# Designing a minibinder for TsaE

The target is the tRNA threonylcarbamoyladenosine biosynthesis protein TsaE from Candidatus Kuenenbacteria.

Target sequence: MVVKNLLATQSEKETTAFGRKFAGELKGAVVFGLTGDLGTGKTQFVKGLAKGLGVKENITSPTFVLMRTYRLKGKIENFVHIDCYRISSSDELLNFGLKEYIEEGKSIIAIEWAEKIKDILCIDTVWINFWHGGRENERRLEFKNLTIFKK

Starting binder sequence: QSSFSSRRFRLIIIILKALVLYALEQGESYEEVMSEVREFLEENFPPKEARKLFKKLKKEVKKDLKEEQ

Structure prediction before any mutation:
Amino acid sequence: MVVKNLLATQSEKETTAFGRKFAGELKGAVVFGLTGDLGTGKTQFVKGLAKGLGVKENITSPTFVLMRTYRLKGKIENFVHIDCYRISSSDELLNFGLKEYIEEGKSIIAIEWAEKIKDILCIDTVWINFWHGGRENERRLEFKNLTIFKK
Amino acid sequence: QSSFSSRRFRLIIIILKALVLYALEQGESYEEVMSEVREFLEENFPPKEARKLFKKLKKEVKKDLKEEQ
């Protein structure tokens, strides 16, 4: 494993463990924009975040219902899981209250296929792109925020 | 020195701290991990910002390591 803008994981368990560790560093509201093809580890990362935030429920992608909200104990009040795979426009999410969650500032929001709603997301969204690695179980997480700050 | 710069600064710290702490948990050497982070910052950020980021990151990581002791 190399500490740079790119993390390689060797299993679903490692991807989940990283998500759990990442959750431990969250002290306030954060929006995660997760991109990459099916099977690259987005949902495994979300499972890790949820575990680290104390969500007891089993996490599955809300592809058909678009959004699921989980209540949390503490300063961060909600974990919101969104899957944009099937949407046609960002307006669909406005009807589910996404803007209100962002403005309230008390939620961790994890958005799969977030490139589809990039137009309504803030500049301080954590962007992670997920790829298959060279080995069968290897996945690669690219932290886009670390490489686009220079102009 | 804008508010935009401050938000980016904090976002970068959150991401890097998660990566560093994860690497340490996996058994990587503290000295090696921090050296790699410093090189990364020097390659991708202006010198002044790279120094500020590294100093802040090092402080945050050390604090967390002490609290787990």

Every structure and binding outcome here comes from prediction, and none has been measured.

Step 1. L19→F and L21→E, both in the binder's first helix, are together predicted to diminish binding sharply. Binder L19 rests against target L7, F18 and F143, but the larger phenylalanine meets V3, L6 and L7, losing the aromatic partners. The new glutamate forms a salt bridge with target K21 while lying near the like-charged target E25. Binder L11 and I15 also lose contacts, so crowding may be shifting the helix, though either mutation could be responsible.

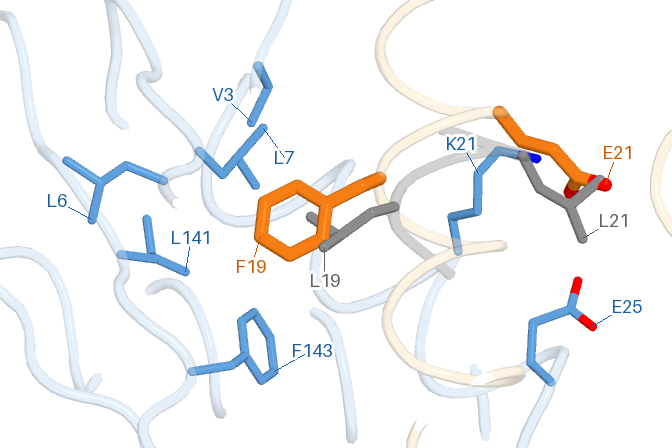
L19→F and L21→E near target L6, L7, K21, E25 and F143, with old side chains in gray, new ones in orange and target residues in blue. Each close-up shows one of several predicted models, with close polar atoms joined by dashes; the text goes by what most predictions agree on, which may be fewer bonds.

Step 2. K17→E with F40→Y scores far below the template, which is still the starting design. Binder K17 forms a salt bridge with target E25, and F40, in the second helix, lies against target K4, N5 and L146. The variant cannot be placed reliably on the target. Turning an attractive charge pair into a repulsive one is a plausible cause, but the tyrosine may contribute.

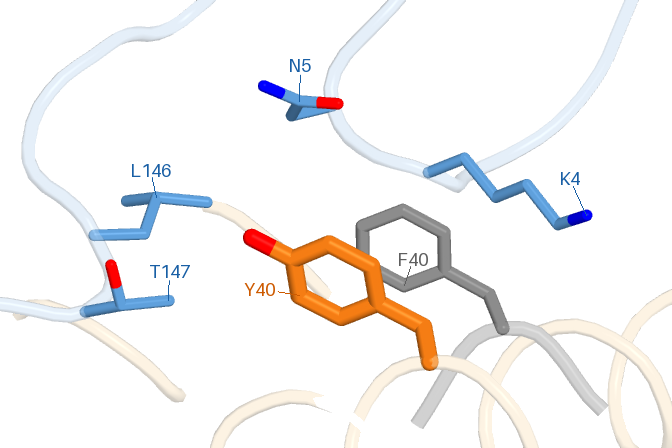
F40→Y beside target K4, N5, L146 and T147.

Step 3. E28→P leaves predicted binding about unchanged, and the template stays. In the loop after the binder's first helix, the glutamate touches target M1, whereas proline finds no lasting partner. This contact with the end of the target chain appears dispensable.

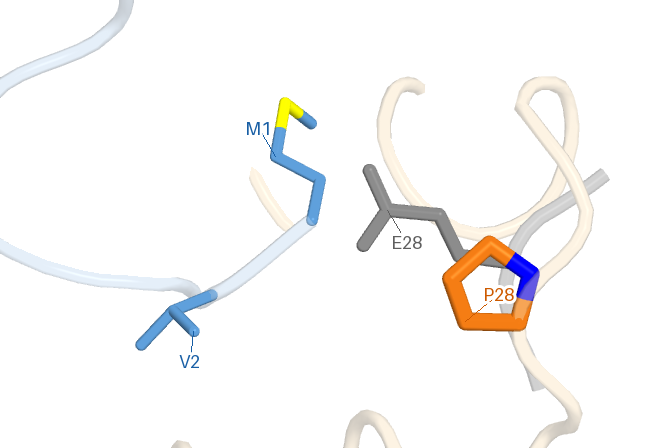
E28→P near target M1 and V2.

Step 4. I14→L is predicted to boost binding and becomes the template. From the binder's first helix, isoleucine reaches only target F22, while leucine also reaches target E25 and L26. The two side chains are the same size, but leucine branches farther from the backbone, which probably lets it cover more of this largely nonpolar patch.

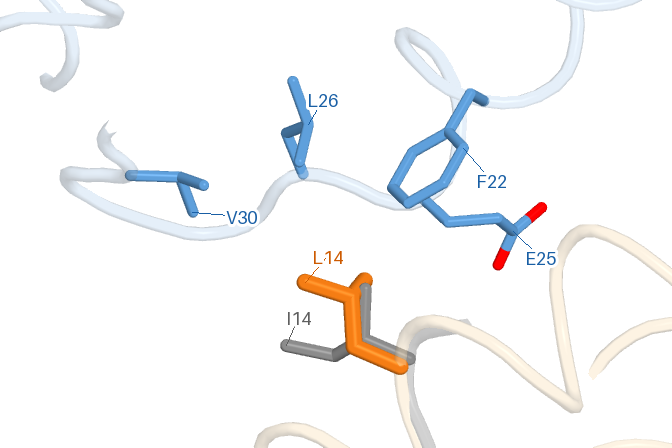
I14→L among target F22, E25, L26 and V30.

Step 5. With I15→E and N44→E, the design scores far below the template. Binder I15 nestles among target V126, F143, N145 and L146, whereas N44, in the second helix, only grazes target L146. No dependable binding pose emerges. The likelier culprit is the charge at position 15, because burying a carboxylate among nonpolar groups strips it of water with little compensation.

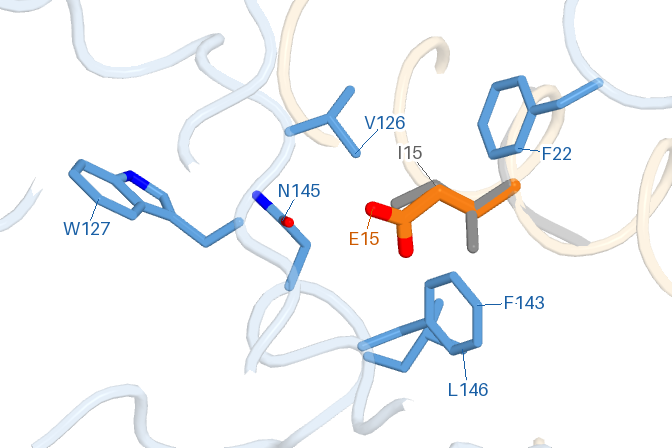
I15→E laid onto the earlier design's pose, with target F22, V126, F143, N145 and L146.

Step 6. Pairing I15→R with E28→D is predicted to diminish binding greatly. The template's I15 occupies the same nonpolar site, its E28 hydrogen-bonds to the backbone of target M1, and the variant's position on the target is again uncertain. Since binder position 28 tolerates proline, suspicion falls on the arginine. The site seems to reject either charge, although neither mutation at 15 is tested alone.

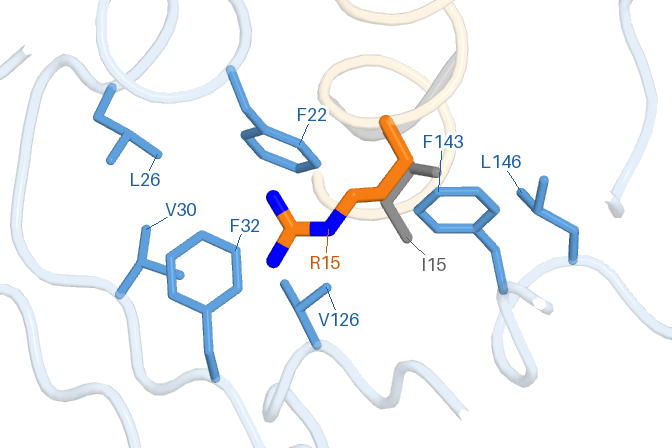
I15→R laid onto the earlier design's pose, with target F22, V126, F143 and L146.

Step 7. A18→T scores level with the template and is not kept. Alanine in the binder's first helix touches target F22, and threonine adds target F18 and K21. Extra contact is not automatically a gain: here it may be offset by a partly buried hydroxyl or by threonine's poorer fit to a helix.

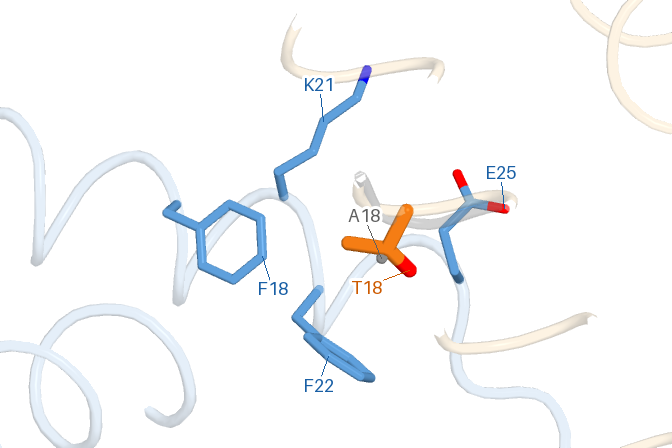
A18→T facing target F18, K21, F22 and E25.

Step 8. F40→Y and E68→R together score below the template. Tyrosine keeps phenylalanine's contacts with target K4 and L146, loses N5 and gains a hydrogen bond to the L146 backbone. In the binder's third helix, E68 only brushes target K21; arginine pairs with target E25 but brings a positive charge near that lysine. Binder L19 and E28 also lose contacts. The new bonds apparently fail to cover these costs, and the blame cannot be divided.

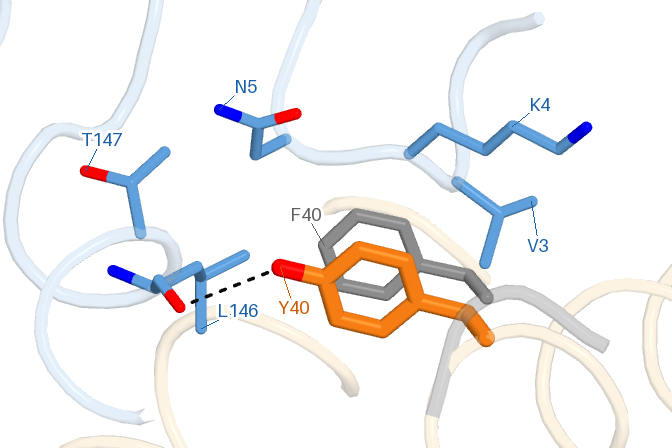
F40→Y with target V3, K4, N5, L146 and T147.

Step 9. D64→E makes no real difference to predicted binding, so the template stands. The aspartate, in the binder's third helix, sits near target E25. Glutamate is long enough to touch that residue, but it leaves the two negative charges side by side.

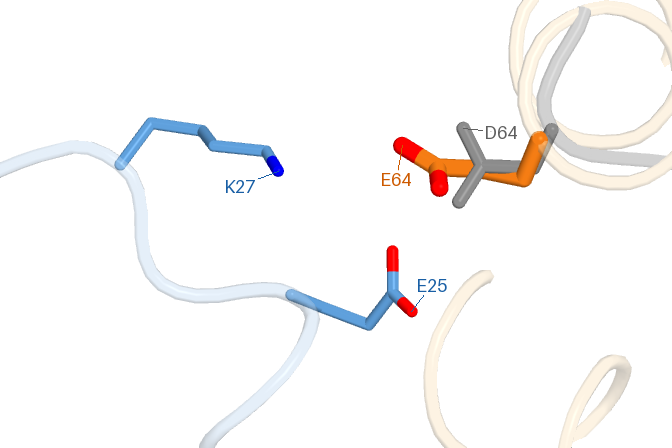
D64→E near target E25 and K27.

Step 10. L14→V is predicted to diminish binding. Valine keeps target F22 but gives up the target E25 and L26 contacts that leucine makes. Like the original isoleucine, it branches close to the backbone, which supports the idea that this position rewards nonpolar reach.

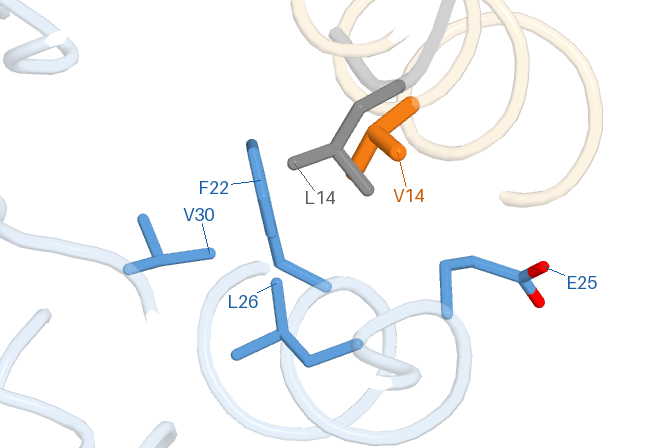
L14→V beside target F22, E25, L26 and V30.

Step 11. The first-helix pair R7→N and E25→V scores far below the template. In this template, binder R7 only skims target D124, and binder E25 only skims target K21. Asparagine makes a hydrogen bond to the former and valine rests against the latter, while binder L11 loses target V126. These changes do not clearly explain so large a drop, though both mutations remove a charge that complements the nearby target surface.

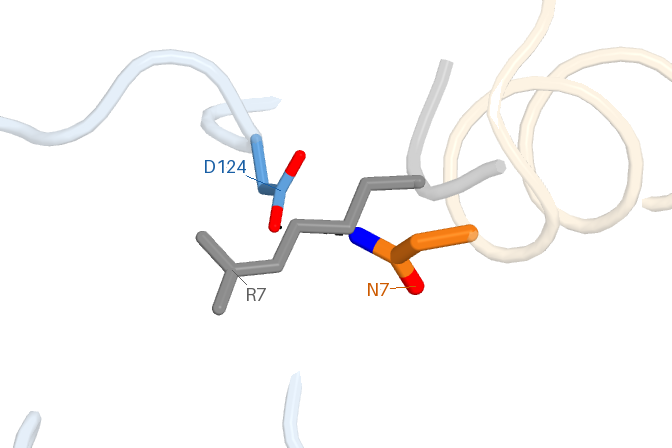
R7→N next to target D124.

Step 12. R8→Q and A23→R, also in the first helix, are predicted to boost binding, and both enter the template. Binder position 8 stays marginal, grazing target I148 before and I123 as well afterward. Alanine 23 hardly reaches target M1 and V3, but arginine hydrogen-bonds to the backbone of target L6. Binder L19 and F40 now touch L6 too, while binder E28 leaves M1. A closer grip on this target loop may explain the gain, though neither mutation is isolated.

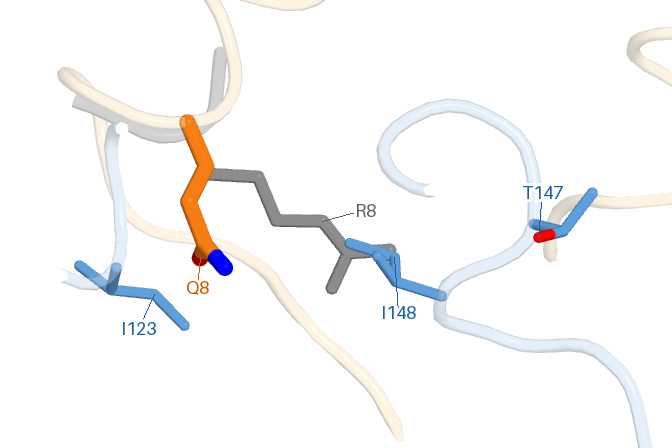
R8→Q near target I123, T147 and I148.

Step 13. E43→R plus E68→R is predicted to diminish binding substantially. In the binder's second helix, E43 has only a faint contact with target V2, and its replacement has no consistent partner. As in step 8, binder R68 pairs with target E25 but lies near target K21. Repulsion from that lysine fits both results, although these peripheral contacts hardly account for the size of the loss.

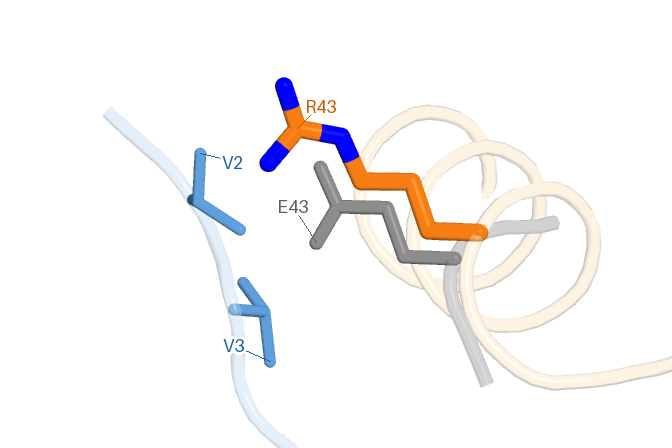
E43→R near target V2 and V3.

Step 14. L19→V with D64→R scores above the template and replaces it. The smaller valine loses target L7 but retains L6, F18 and F143. At binder position 64, arginine exchanges the like-charge encounter with target E25 for a salt bridge. Binder L21 also gains contact with target K21, and binder E68 forms a salt bridge to it. Charge reversal is an appealing explanation given the neutral D64→E result, but valine may share the credit.

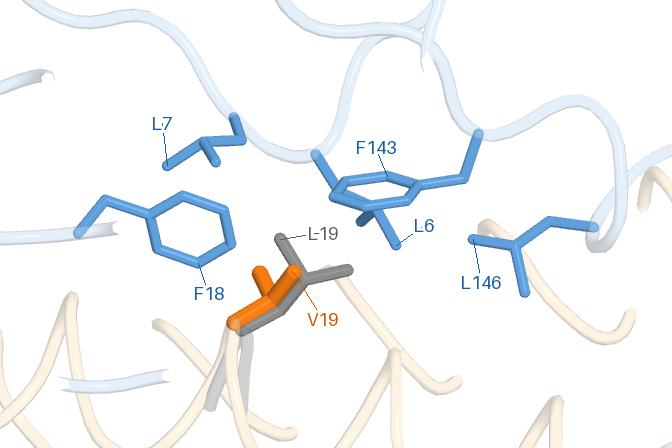
L19→V among target L6, L7, F18, F143 and L146.

Step 15. Q26→R scores about even with the template and is left behind. At the end of the binder's first helix, glutamine scarcely meets target E14. Arginine forms a salt bridge with it and a hydrogen bond to the backbone of target A8. Such bonds at the rim may earn little because water competes for the same groups.

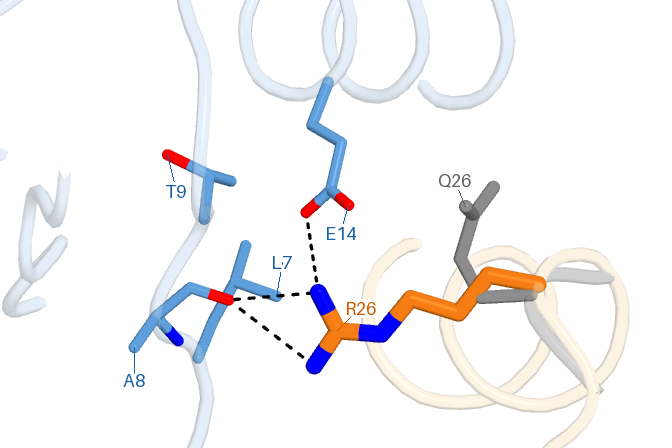
Q26→R with target L7, A8, T9 and E14.

Step 16. L14→R is predicted to diminish binding severely. Arginine abandons leucine's nonpolar partners, target F22 and L26, and lies along target E25 and K27. Binder I15 also loses target N145 and L146 as neighboring contacts rearrange. Length alone is evidently insufficient at binder position 14; the end of the side chain probably needs to be nonpolar.

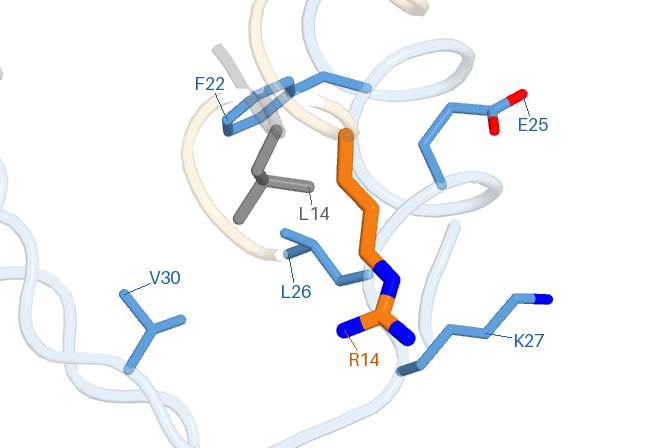
L14→R near target F22, E25, L26, K27 and V30.

Step 17. F45→V has little effect on predicted binding, and the template is retained. Phenylalanine, in the loop after the binder's second helix, touches target L146 and F149, while valine keeps only F149. The ring seems optional, perhaps because other binder residues already cover L146.

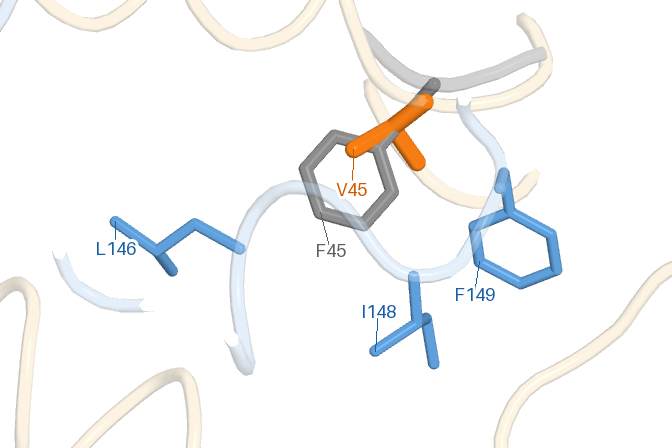
F45→V beside target L146, I148 and F149.

Step 18. Combining V19→F with Y22→N gives a design that scores far below the template. Phenylalanine keeps valine's partners and adds target L7. One turn along the binder helix, asparagine keeps tyrosine's contacts with target A17, F18 and K21, but loses L7 and gains a hydrogen bond to the backbone of target E14. As in step 1, binder L11 and I15 lose target D124 and V126, respectively. That repetition suggests phenylalanine displaces the helix, though losing tyrosine's broad ring may matter too.

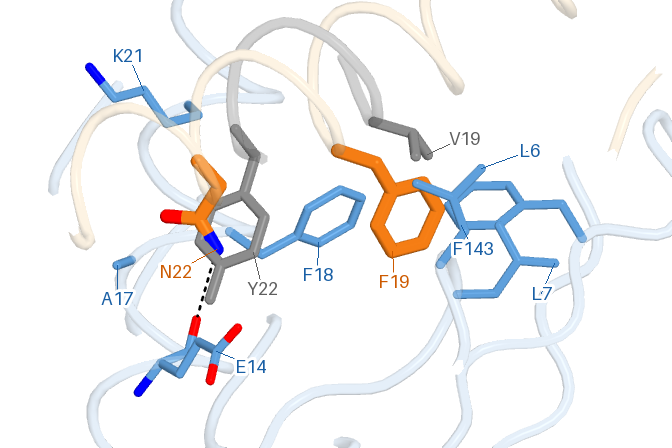
V19→F and Y22→N with target L6, L7, E14, A17, F18, K21 and F143.

Step 19. E25→I scores on a par with the template and is not adopted. Isoleucine still leans on target K21 but cannot make the binder glutamate's salt bridge, which therefore seems dispensable here. This hints that R7→N matters more in step 11, although both the template and the replacement differ.

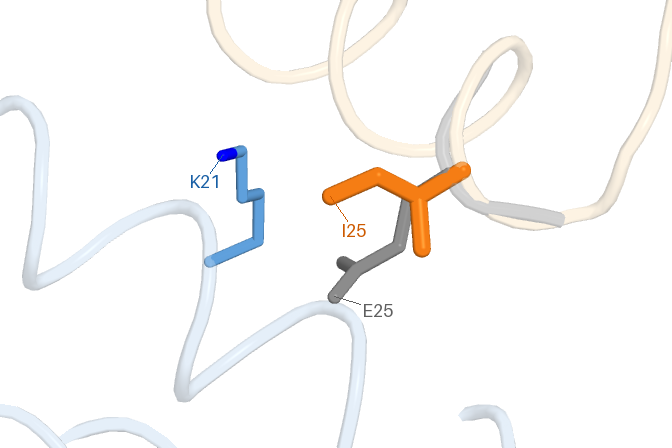
E25→I next to target K21.

The best design overall is the template from step 14. It carries R8→Q, I14→L, L19→V, A23→R and D64→R, scores far above the starting design and has a confidently predicted interface.

Final binder sequence: QSSFSSRQFRLIILILKAVVLYRLEQGESYEEVMSEVREFLEENFPPKEARKLFKKLKKEVKKRLKEEQ

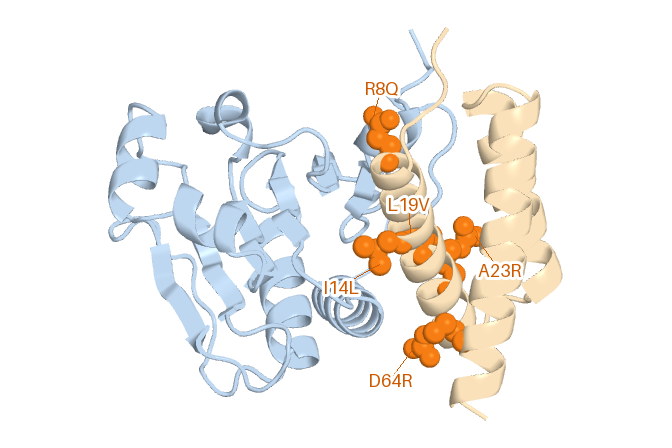
The final complex, with the target in pale blue, the binder in pale orange and side chains that differ from the start as orange spheres.

For this target, the predictions favor a helix that lays nonpolar side chains across target F18, F22, L26, V126, F143 and L146. Binder position 14 does best with leucine, ahead of isoleucine, valine and arginine. Position 15 appears to need a hydrophobic residue such as isoleucine, and position 19 suits valine or leucine. Binder L11, I12, L16, A18, Y22 and F40 complete this surface, though their individual contributions are less well tested.

Around that core, the favored design matches the target's charges: binder K17 and R64 face target E25, binder E68 faces target K21, and binder R7 faces target D124. Binder R23 holds the backbone of target L6. Binder positions 25, 26, 28 and 45 tolerate the single mutations tried there without gaining from them.

The predictions argue against charge at binder positions 14 and 15, phenylalanine at 19, glutamate at 17, tyrosine at 40 and arginine at 68, although all but the first rest on paired mutations. They give more reason to fit the nonpolar core closely and relieve like-charge encounters than to collect extra bonds at the rim.